Fitting a helical minibinder to a cockroach chemosensory protein

How does a small binder grip a surface that is oily in some places and polar or charged in others? This site, on a chemosensory protein from Blattodea (cockroaches and termites), mixes leucines and tyrosines with serines, asparagines and arginines, mostly on helices. Covering the oily parts can favor binding, but polar groups covered along the way need partners to replace the water they lose.

Target sequence: MQLAICFCLLLVVWVRGEKELLKRYEYLNLDSILKNPRSLNNYINCVLGRGVCTPQGLDLKDNIPLALRTSCTDCSELQKKFIRKSSKFIITHRPEDWELIVQKYDPKGVYREGFYKFLDSD

Starting binder, 69 residues: SLPMILGALKERKAYLQREKDKTDAALDKAEGDGDKDAQRKGYAKYDEVLEQQLLTQFLMDLTREAMAQ

Here is the predicted structure of the unmutated complex.
């Protein structure tokens, strides 16, 4: 009985440690893409219809309309964190590309205020 | 051992840099040729190599942290 409790506690520590490592890895992975001009340019061009799409680029492109229109209300907390980080990065470092993306997916600006409030909320 | 693991990770890091350089060259060629299929394959490979470089560096950092304890 005491040994089984010890094993369960060790398993919980292992699972929690893996979750922390996975979160650290996923956050660094997004950062490496954003800071790589060739990769970022290709994703932006895919989304804008100006270049080839990888499978990952197609997934991104397919999800932009929903995230923009809903201000990410259906997103998981991890998805919200990633979308905020990527959007703020593009707004800051690629503002002309950001405006082209918004013009393509929200040409009348109907969702702009709600989406920007989402970006500014933690 | 942790030093042997770190050494293997350093060799993989060097290998992955050579793979990235090859992929950059292949993309330069595909873009110059206007070959959309080669571009698509090249960008998919580029992102795979980038992810493997990140994972390798992440594991190197963890190994060094463990060796420092």
């Amino acid at each position: 009985m005491q040994l089984a409790i010890c094993f369960c506690l060790l398993l919980v520590v292992w699972v929690r440690g893996e979750k922390e490592l996975l979160k650290r890895y996923e956050y660094l992975n997004l950062d490496s893409i954003l800071k790589n001009p060739r990769s970022l340019n290709n994703y932006i061009n895919c989304v804008l219809g100006r270049g080839v799409c990888t499978p990952q680029g197609l997934d991104l492109k397919d999800n932009i309309p929903l995230a923009l229109r809903t201000s990410c209300t259906d997103c998981s907390e991890l998805q919200k964190k990633f979308i905020r980080k990527s959007s703020k990065f593009i707004i800051t470092h690629r503002p002309e590309d950001w405006e082209l993306i918004v013009q393509k997916y929200d040409p009348k600006g109907v969702y702009r205020e709600g989406f920007y409030k989402f970006l500014d909320s933690d | 051992s942790l030093p042997m693991i770190l050494g293997a990770l350093k060799e993989r890091k060097a290998y992955l840099q050579r793979e990235k350089d090859k992929t950059d060259a292949a993309l330069d060629k595909a873009e110059g040729d206007g070959d959309k299929d080669a571009q698509r394959k090249g960008y998919a490979k580029y992102d795979e190599v980038l992810e493997q470089q990140l994972l390798t560096q992440f594991l190197m950092d963890l190994t060094r942290e463990a060796m420092a304890q």

Every structure and every shift in binding described here comes from computation, not from measurement. Each trial alters the template, meaning the best design so far. The changed residues always belong to the binder.

What happens with aspartate in place of Leu27, which rests against target Arg38 from the first helix? Where does this variant stand against the template in predicted binding?

Result: Far behind, with no reliable placement on the target. Although aspartate could pair with arginine, the binder's Asp24, Asp28 and Glu31 already do so. The change probably crowds in more negative charge while removing nonpolar cover from the arginine's stem.

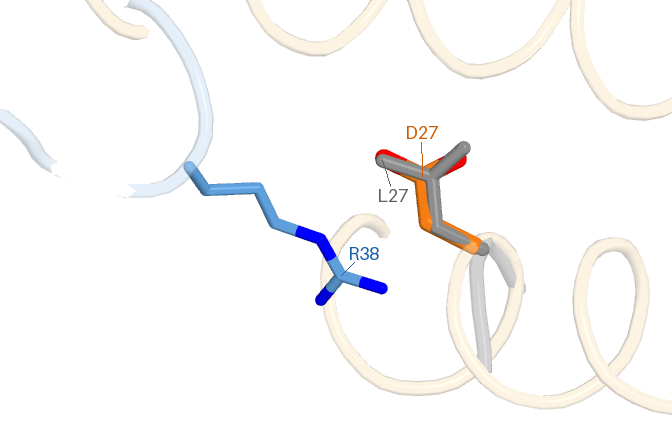
Aspartate in place of Leu27 near target Arg38, overlaid on the earlier design's pose, with the old side chain gray, the new one orange and target residues blue. Each close-up shows one of several predicted models, with close polar atoms joined by dashes; a bond that most other predictions lack is treated as absent in the text.

Leu54, on the second helix, lies against target Tyr25, Leu28 and Asn29. With valine in its place, is binding predicted to be tighter?

Result: Yes, and this variant becomes the template. Valine keeps the same partners, and binder Leu50 now reaches target Ser32. The shorter side chain may let the helix settle closer.

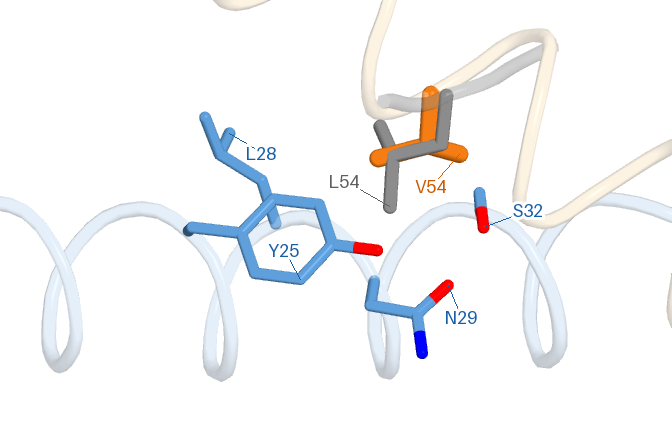
Valine in place of Leu54, with target Tyr25, Leu28, Asn29 and Ser32.

Phe58, a turn further along, meets target Leu21, Arg24, Tyr25 and Leu28. Can I order tryptophan in its place without expecting to lose binding?

Result: Yes, predicted binding holds steady, and the template stays. Tryptophan touches Leu21 and Tyr25 but lets go of Arg24 and Leu28, so the larger ring seems to add no useful fit.

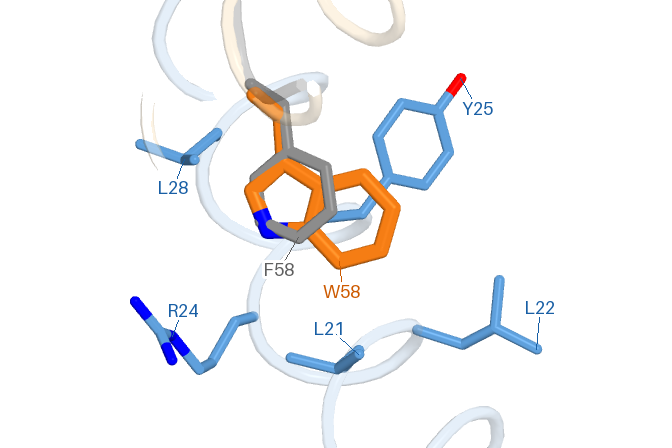
Tryptophan in place of Phe58, with target Leu21, Leu22, Arg24, Tyr25 and Leu28.

The next trial puts serine in place of Leu27, phenylalanine in place of Tyr43, glutamine in place of Leu50 and alanine in place of Phe58. On the target, Leu27 touches Arg38; Tyr43 touches Arg38, Asn42 and Val52; Leu50 touches Ser32, Ile33 and Asn36; and Phe58 covers the patch around Tyr25. How does the variant rank in predicted binding?

Result: Far behind the template, and no convincing complex emerges. Losing nonpolar surface along the interface is a plausible cause, but no single change can be blamed.

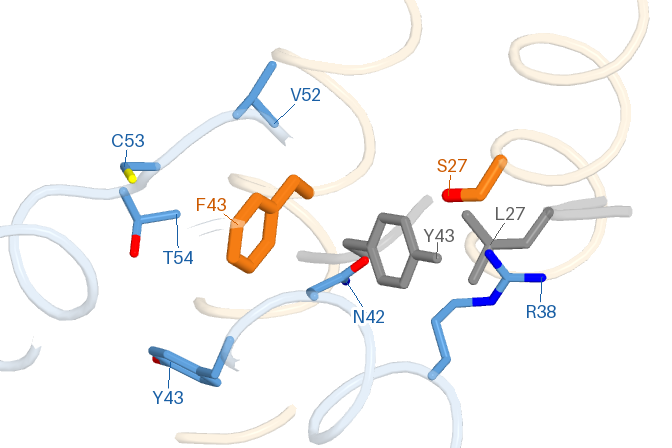
Phenylalanine in place of Tyr43 and serine in place of Leu27, with target residues including Arg38, Asn42 and Val52.

Asp47, midway along the second helix, hydrogen-bonds to target Ser39 and Tyr43. Does histidine in its place bind more tightly in the prediction?

Result: Yes, and it joins Val54 in the template. Histidine hydrogen-bonds to target Ser39 and Asn42 and lies against target Ser39, Tyr43 and Thr54. This polar spot may prefer a partner that can be uncharged, since burying a carboxylate is costly.

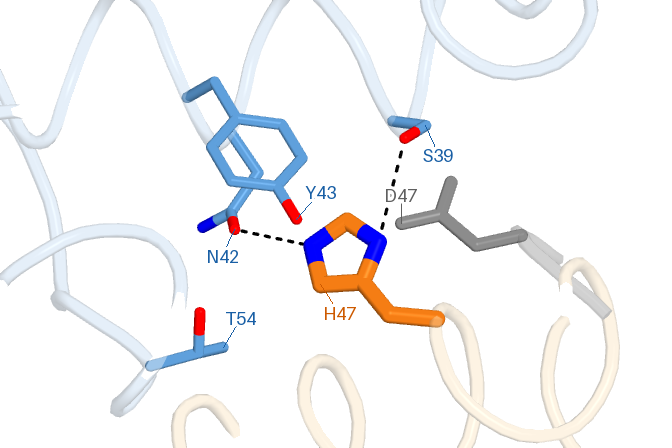
Histidine in place of Asp47, with target Ser39, Asn42, Tyr43 and Thr54.

Asp28 forms a salt bridge with target Arg38, and Tyr46 hydrogen-bonds to target Asn36 while touching Arg38 and Ser39. Glu51 grazes target Tyr25 and Asn29, and Phe58 meets target Leu21, Arg24 and Tyr25. Can I order alanine in place of Asp28, glutamate in place of Tyr46, tyrosine in place of Glu51 and asparagine in place of Phe58 together, and expect to keep binding?

Result: No, predicted binding drops sharply, and the binder's position is uncertain. A salt bridge and large nonpolar surfaces go as a bulky ring arrives at 51; any of these could be responsible.

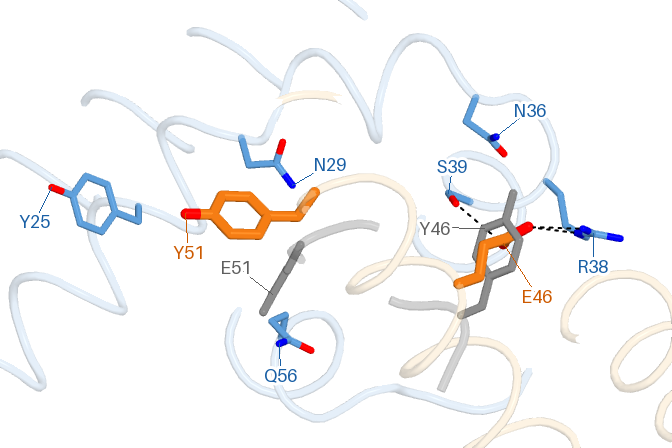
Glutamate in place of Tyr46 and tyrosine in place of Glu51, with target residues including Tyr25, Asn29, Asn36, Arg38 and Ser39.

Now take leucine in place of Tyr46, asparagine in place of His47, glycine in place of Glu51 and leucine in place of Phe58. Tyr46, Glu51 and Phe58 have the contacts just described, and His47 bonds to target Ser39 and Asn42. Where does this combination stand in predicted binding?

Result: Ahead, and all four changes enter the template. Leu46 touches target Arg38 and Ser39 but gives up Asn36. Asn47 hydrogen-bonds to target Ser39 and Tyr43, the Gly51 backbone bonds to target Tyr25, and Leu58 keeps the phenylalanine's partners. Binder Leu50, Leu59 and Glu65 lose their respective contacts with target Ser32, Leu9 and Arg24. Smaller side chains may allow a snugger fit, though the credit cannot be divided among them.

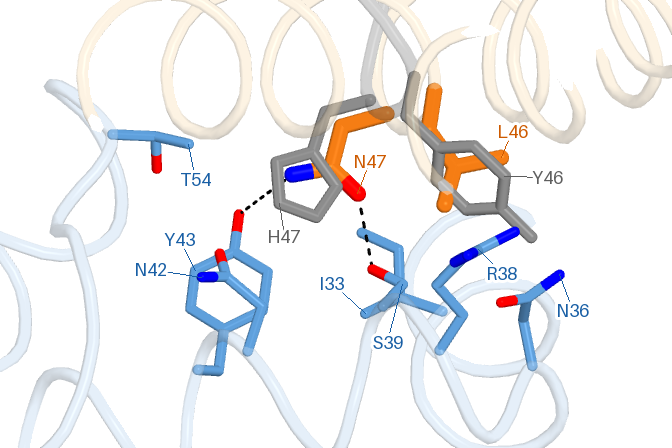
Asparagine in place of His47 and leucine in place of Tyr46, with target residues including Asn36, Arg38, Ser39 and Tyr43.

Lys36, near the start of the second helix, leans on Val52 in a target loop. Is aspartate in its place predicted to bind more tightly?

Result: No, computed binding is essentially unchanged, and the template keeps lysine. Aspartate also touches Val52, suggesting that charge matters little at this edge.

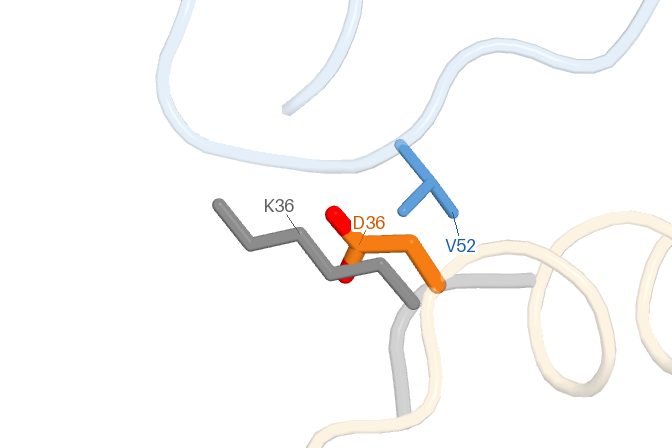
Aspartate in place of Lys36, with target Val52.

Gln39 also sits against target Val52. Can I order phenylalanine in its place with no expected loss of binding?

Result: No, a large drop is predicted. The ring only skims Val52, and binder Tyr43 loses its own contact with that valine, although binder Asn47 settles against target Tyr43. The rigid ring probably disturbs the fit around the loop.

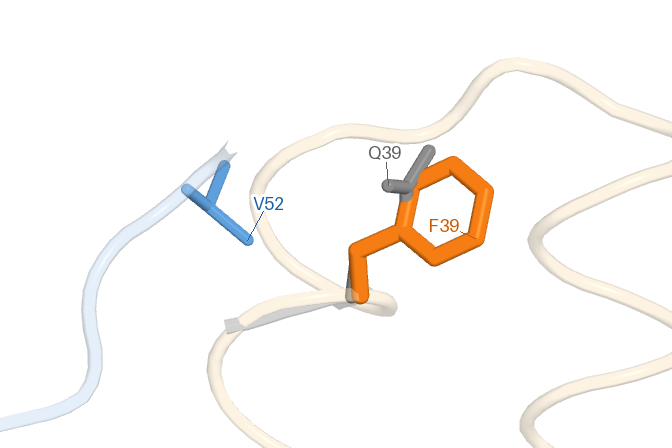
Phenylalanine in place of Gln39, with target Val52.

Leu62, toward the end of the second helix, only brushes target Leu21 and Arg24. With alanine in its place, how does predicted binding compare with the template's?

Result: Level, so the change is not kept. Alanine touches target Arg16, and binder Leu58 gains target Leu28. The leucine at 62 apparently contributes little.

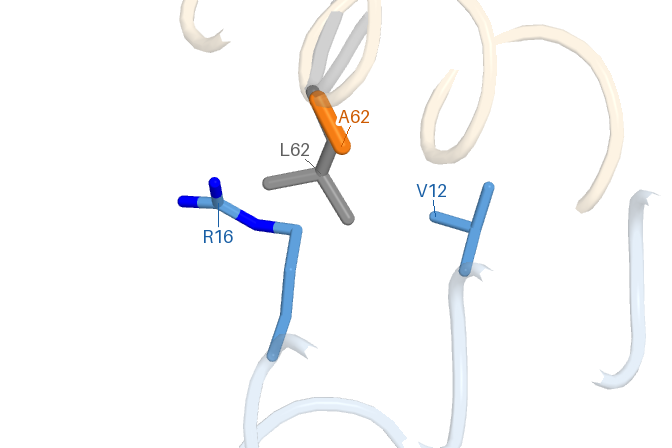
Alanine in place of Leu62, with target Val12 and Arg16 and the old binder overlaid on the new pose.

Lys20 grazes target Asn36, and Asp28 pairs with target Arg38. Binder Tyr43 spans target Arg38, Asn42 and Val52, while Val54 nestles against target Tyr25, Leu28 and Asn29. Is tighter binding predicted with histidine in place of Lys20, arginine in place of Asp28, and threonine in place of both Tyr43 and Val54?

Result: No, predicted binding is far weaker, with no trustworthy arrangement of the two proteins. Arginine at 28 could repel target Arg38, and the threonines remove a ring and add polarity at an oily spot. The trial cannot separate these effects.

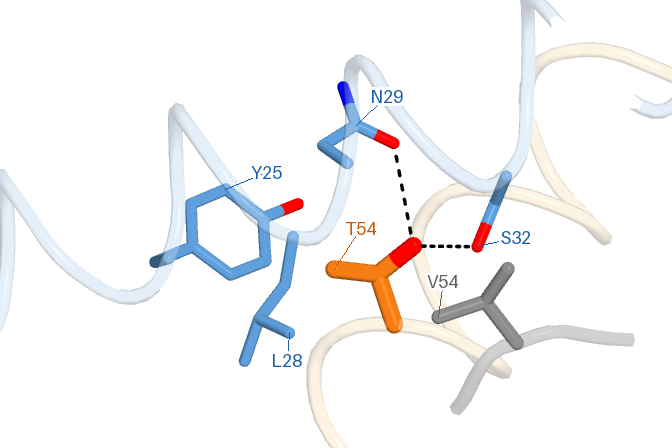
Threonine in place of Val54, with target Tyr25, Leu28, Asn29 and Ser32.

Glu31, on the first helix, makes a salt bridge with target Arg38. Can I order valine in its place and expect binding to hold?

Result: Yes, predicted binding stays about the same, and the template keeps glutamate. Valine finds no lasting partner, and binder Asp24 loses its backbone hydrogen bond to Arg38. The remaining acids probably suffice for that arginine.

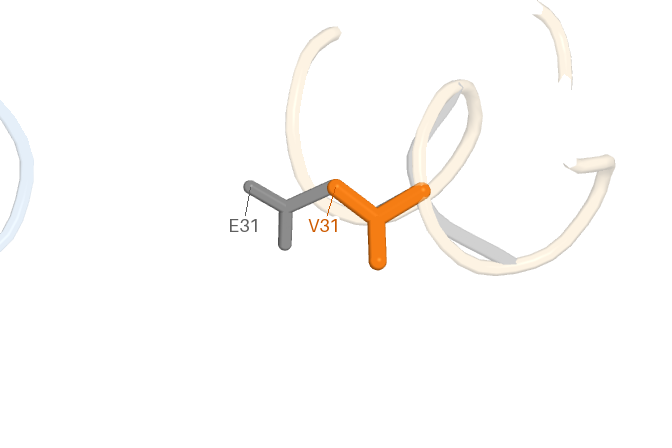
Valine in place of Glu31, with the old binder overlaid on the new pose and no target residue close enough to draw.

Consider glutamine in place of Leu46, threonine in place of Leu50, isoleucine in place of Gly51 and phenylalanine in place of Leu62. Leu46 touches target Arg38 and Ser39, Leu50 touches target Ile33 and Asn36, Gly51 bonds to target Tyr25, and Leu62 brushes target Leu21 and Arg24. Where does the variant stand in predicted binding?

Result: Far behind the template, without a dependable docked structure. Polar replacements for the central leucines may weaken packing, and isoleucine may crowd Tyr25, but neither explanation is tested alone.

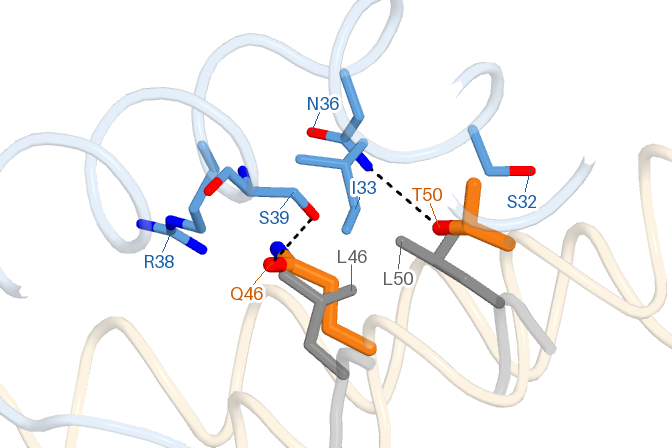
Glutamine in place of Leu46 and threonine in place of Leu50, with target Ser32, Ile33, Asn36, Arg38 and Ser39.

Lys20, on the first helix, makes only glancing contact with target Asn36. Is leucine in its place predicted to bind more tightly?

Result: No, computed binding is about equal, and the template stands. Leucine makes no consistent contact, so the position seems too remote for extra oiliness to help.

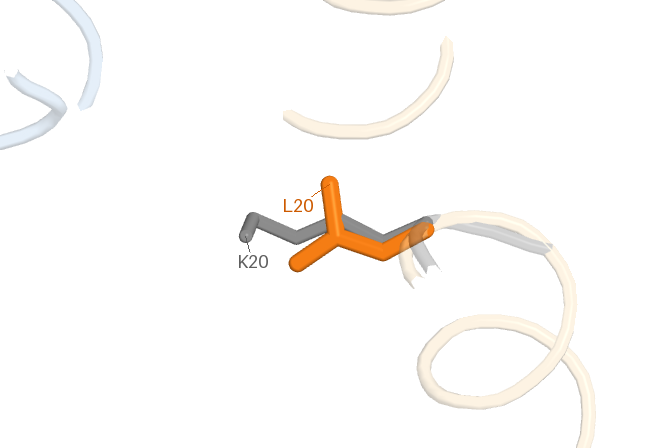
Leucine in place of Lys20, with the old binder overlaid on the new pose and no target residue near enough to draw.

Arg40, on the second helix, lies along target Val52 and Cys53. Can I order lysine in its place without a predicted loss?

Result: Yes, binding is expected to hold steady, and arginine stays in the template. Lysine lightly touches target Val52, Cys53 and Thr54. The firmer contact made by arginine appears dispensable.

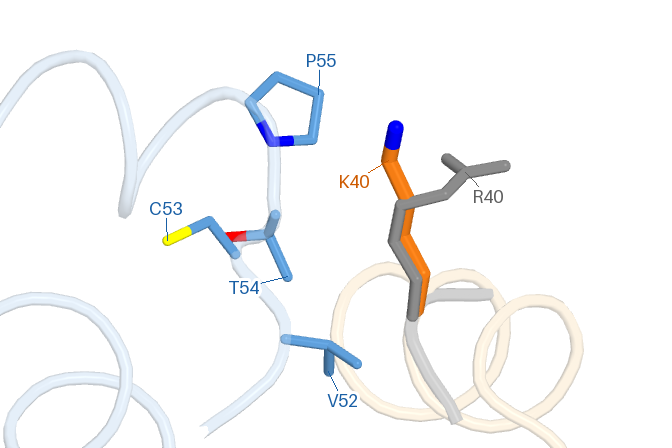
Lysine in place of Arg40, with target Val52, Cys53, Thr54 and Pro55.

What about leucine in place of Lys36, the neighbor of target Val52? How does it compare with the template in predicted binding?

Result: Level, and it is not carried forward. Leucine touches Val52 just as lysine and aspartate do, so this probably exposed position shows no preference among them.

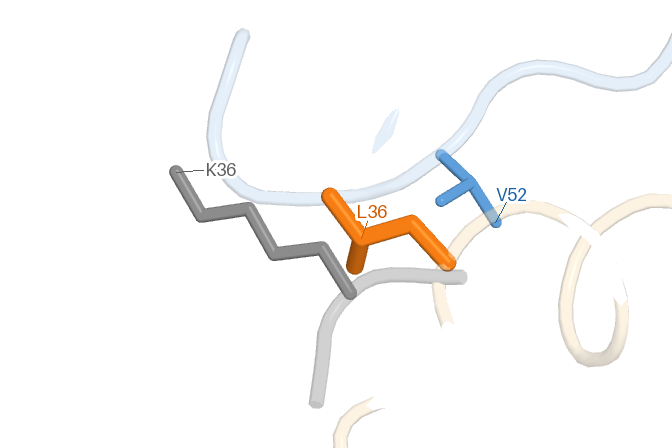
Leucine in place of Lys36, with target Val52.

Val54 sits against target Tyr25, Leu28 and Asn29. Does methionine in its place give tighter predicted binding?

Result: No, predicted binding is weaker, and valine stays. Methionine touches target Leu28 and Ser32 instead. Binder Asn47 gains target Ile33 and the Gly51 backbone bonds to target Asn29, but binder Leu58 loses target Leu21, Arg24 and Tyr25. The longer side chain seems to shift the helix, consistent with valine also outranking leucine here.

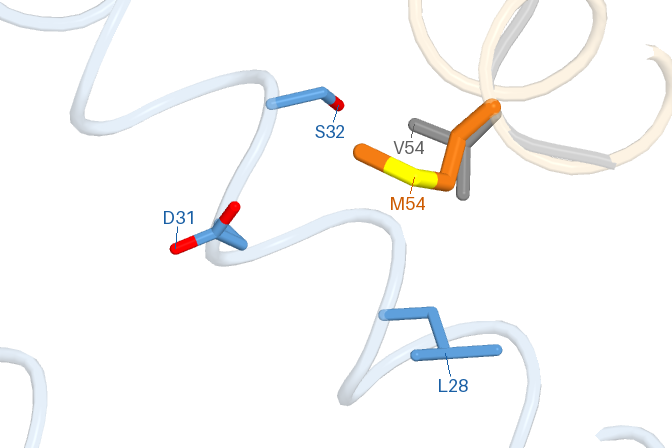
Methionine in place of Val54, with target Leu28, Asp31 and Ser32 and the old binder overlaid on the new pose.

The best design overall carries leucine in place of Tyr46, asparagine in place of Asp47, glycine in place of Glu51, valine in place of Leu54 and leucine in place of Phe58. Its predicted binding is far better than the starting binder's, and its interface is modelled with confidence.

Final sequence: SLPMILGALKERKAYLQREKDKTDAALDKAEGDGDKDAQRKGYAKLNEVLGQQVLTQLLMDLTREAMAQ

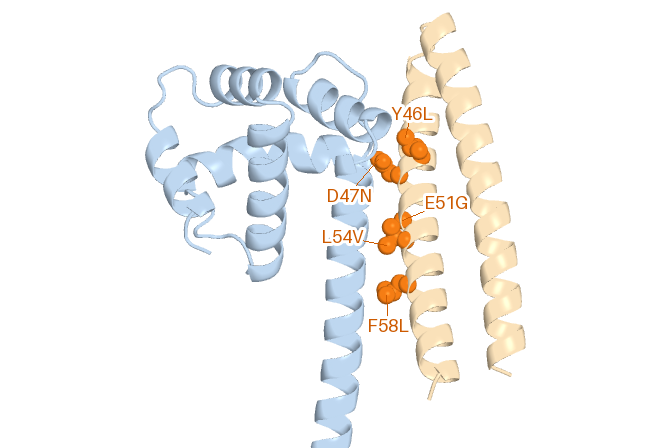
The whole final complex, with the target pale blue, the binder pale orange and side chains that differ from the start as orange spheres.

What does this target want from a binder? The predictions favor a second helix with compact nonpolar side chains: valine at 54 against target Tyr25 and Leu28, with leucines at 46, 50, 55 and 58 along the same face. They favor an uncharged hydrogen-bonding residue at 47 for target Ser39. Glycine at 51 suits the best design, although it and the leucines at 46 and 58 are supported only as part of a group.

Around target Arg38, the predictions favor leucine at 27 beside the aspartates at 24 and 28, whose individual worth is untested. Binder Gln39 and Tyr43 cover target Val52. Positions 20, 31, 36, 40 and 62 tolerate the single changes tried. The things to avoid, by these predictions, are aspartate at 27, phenylalanine at 39, a long side chain at 54, and making several nonpolar contacts polar at once.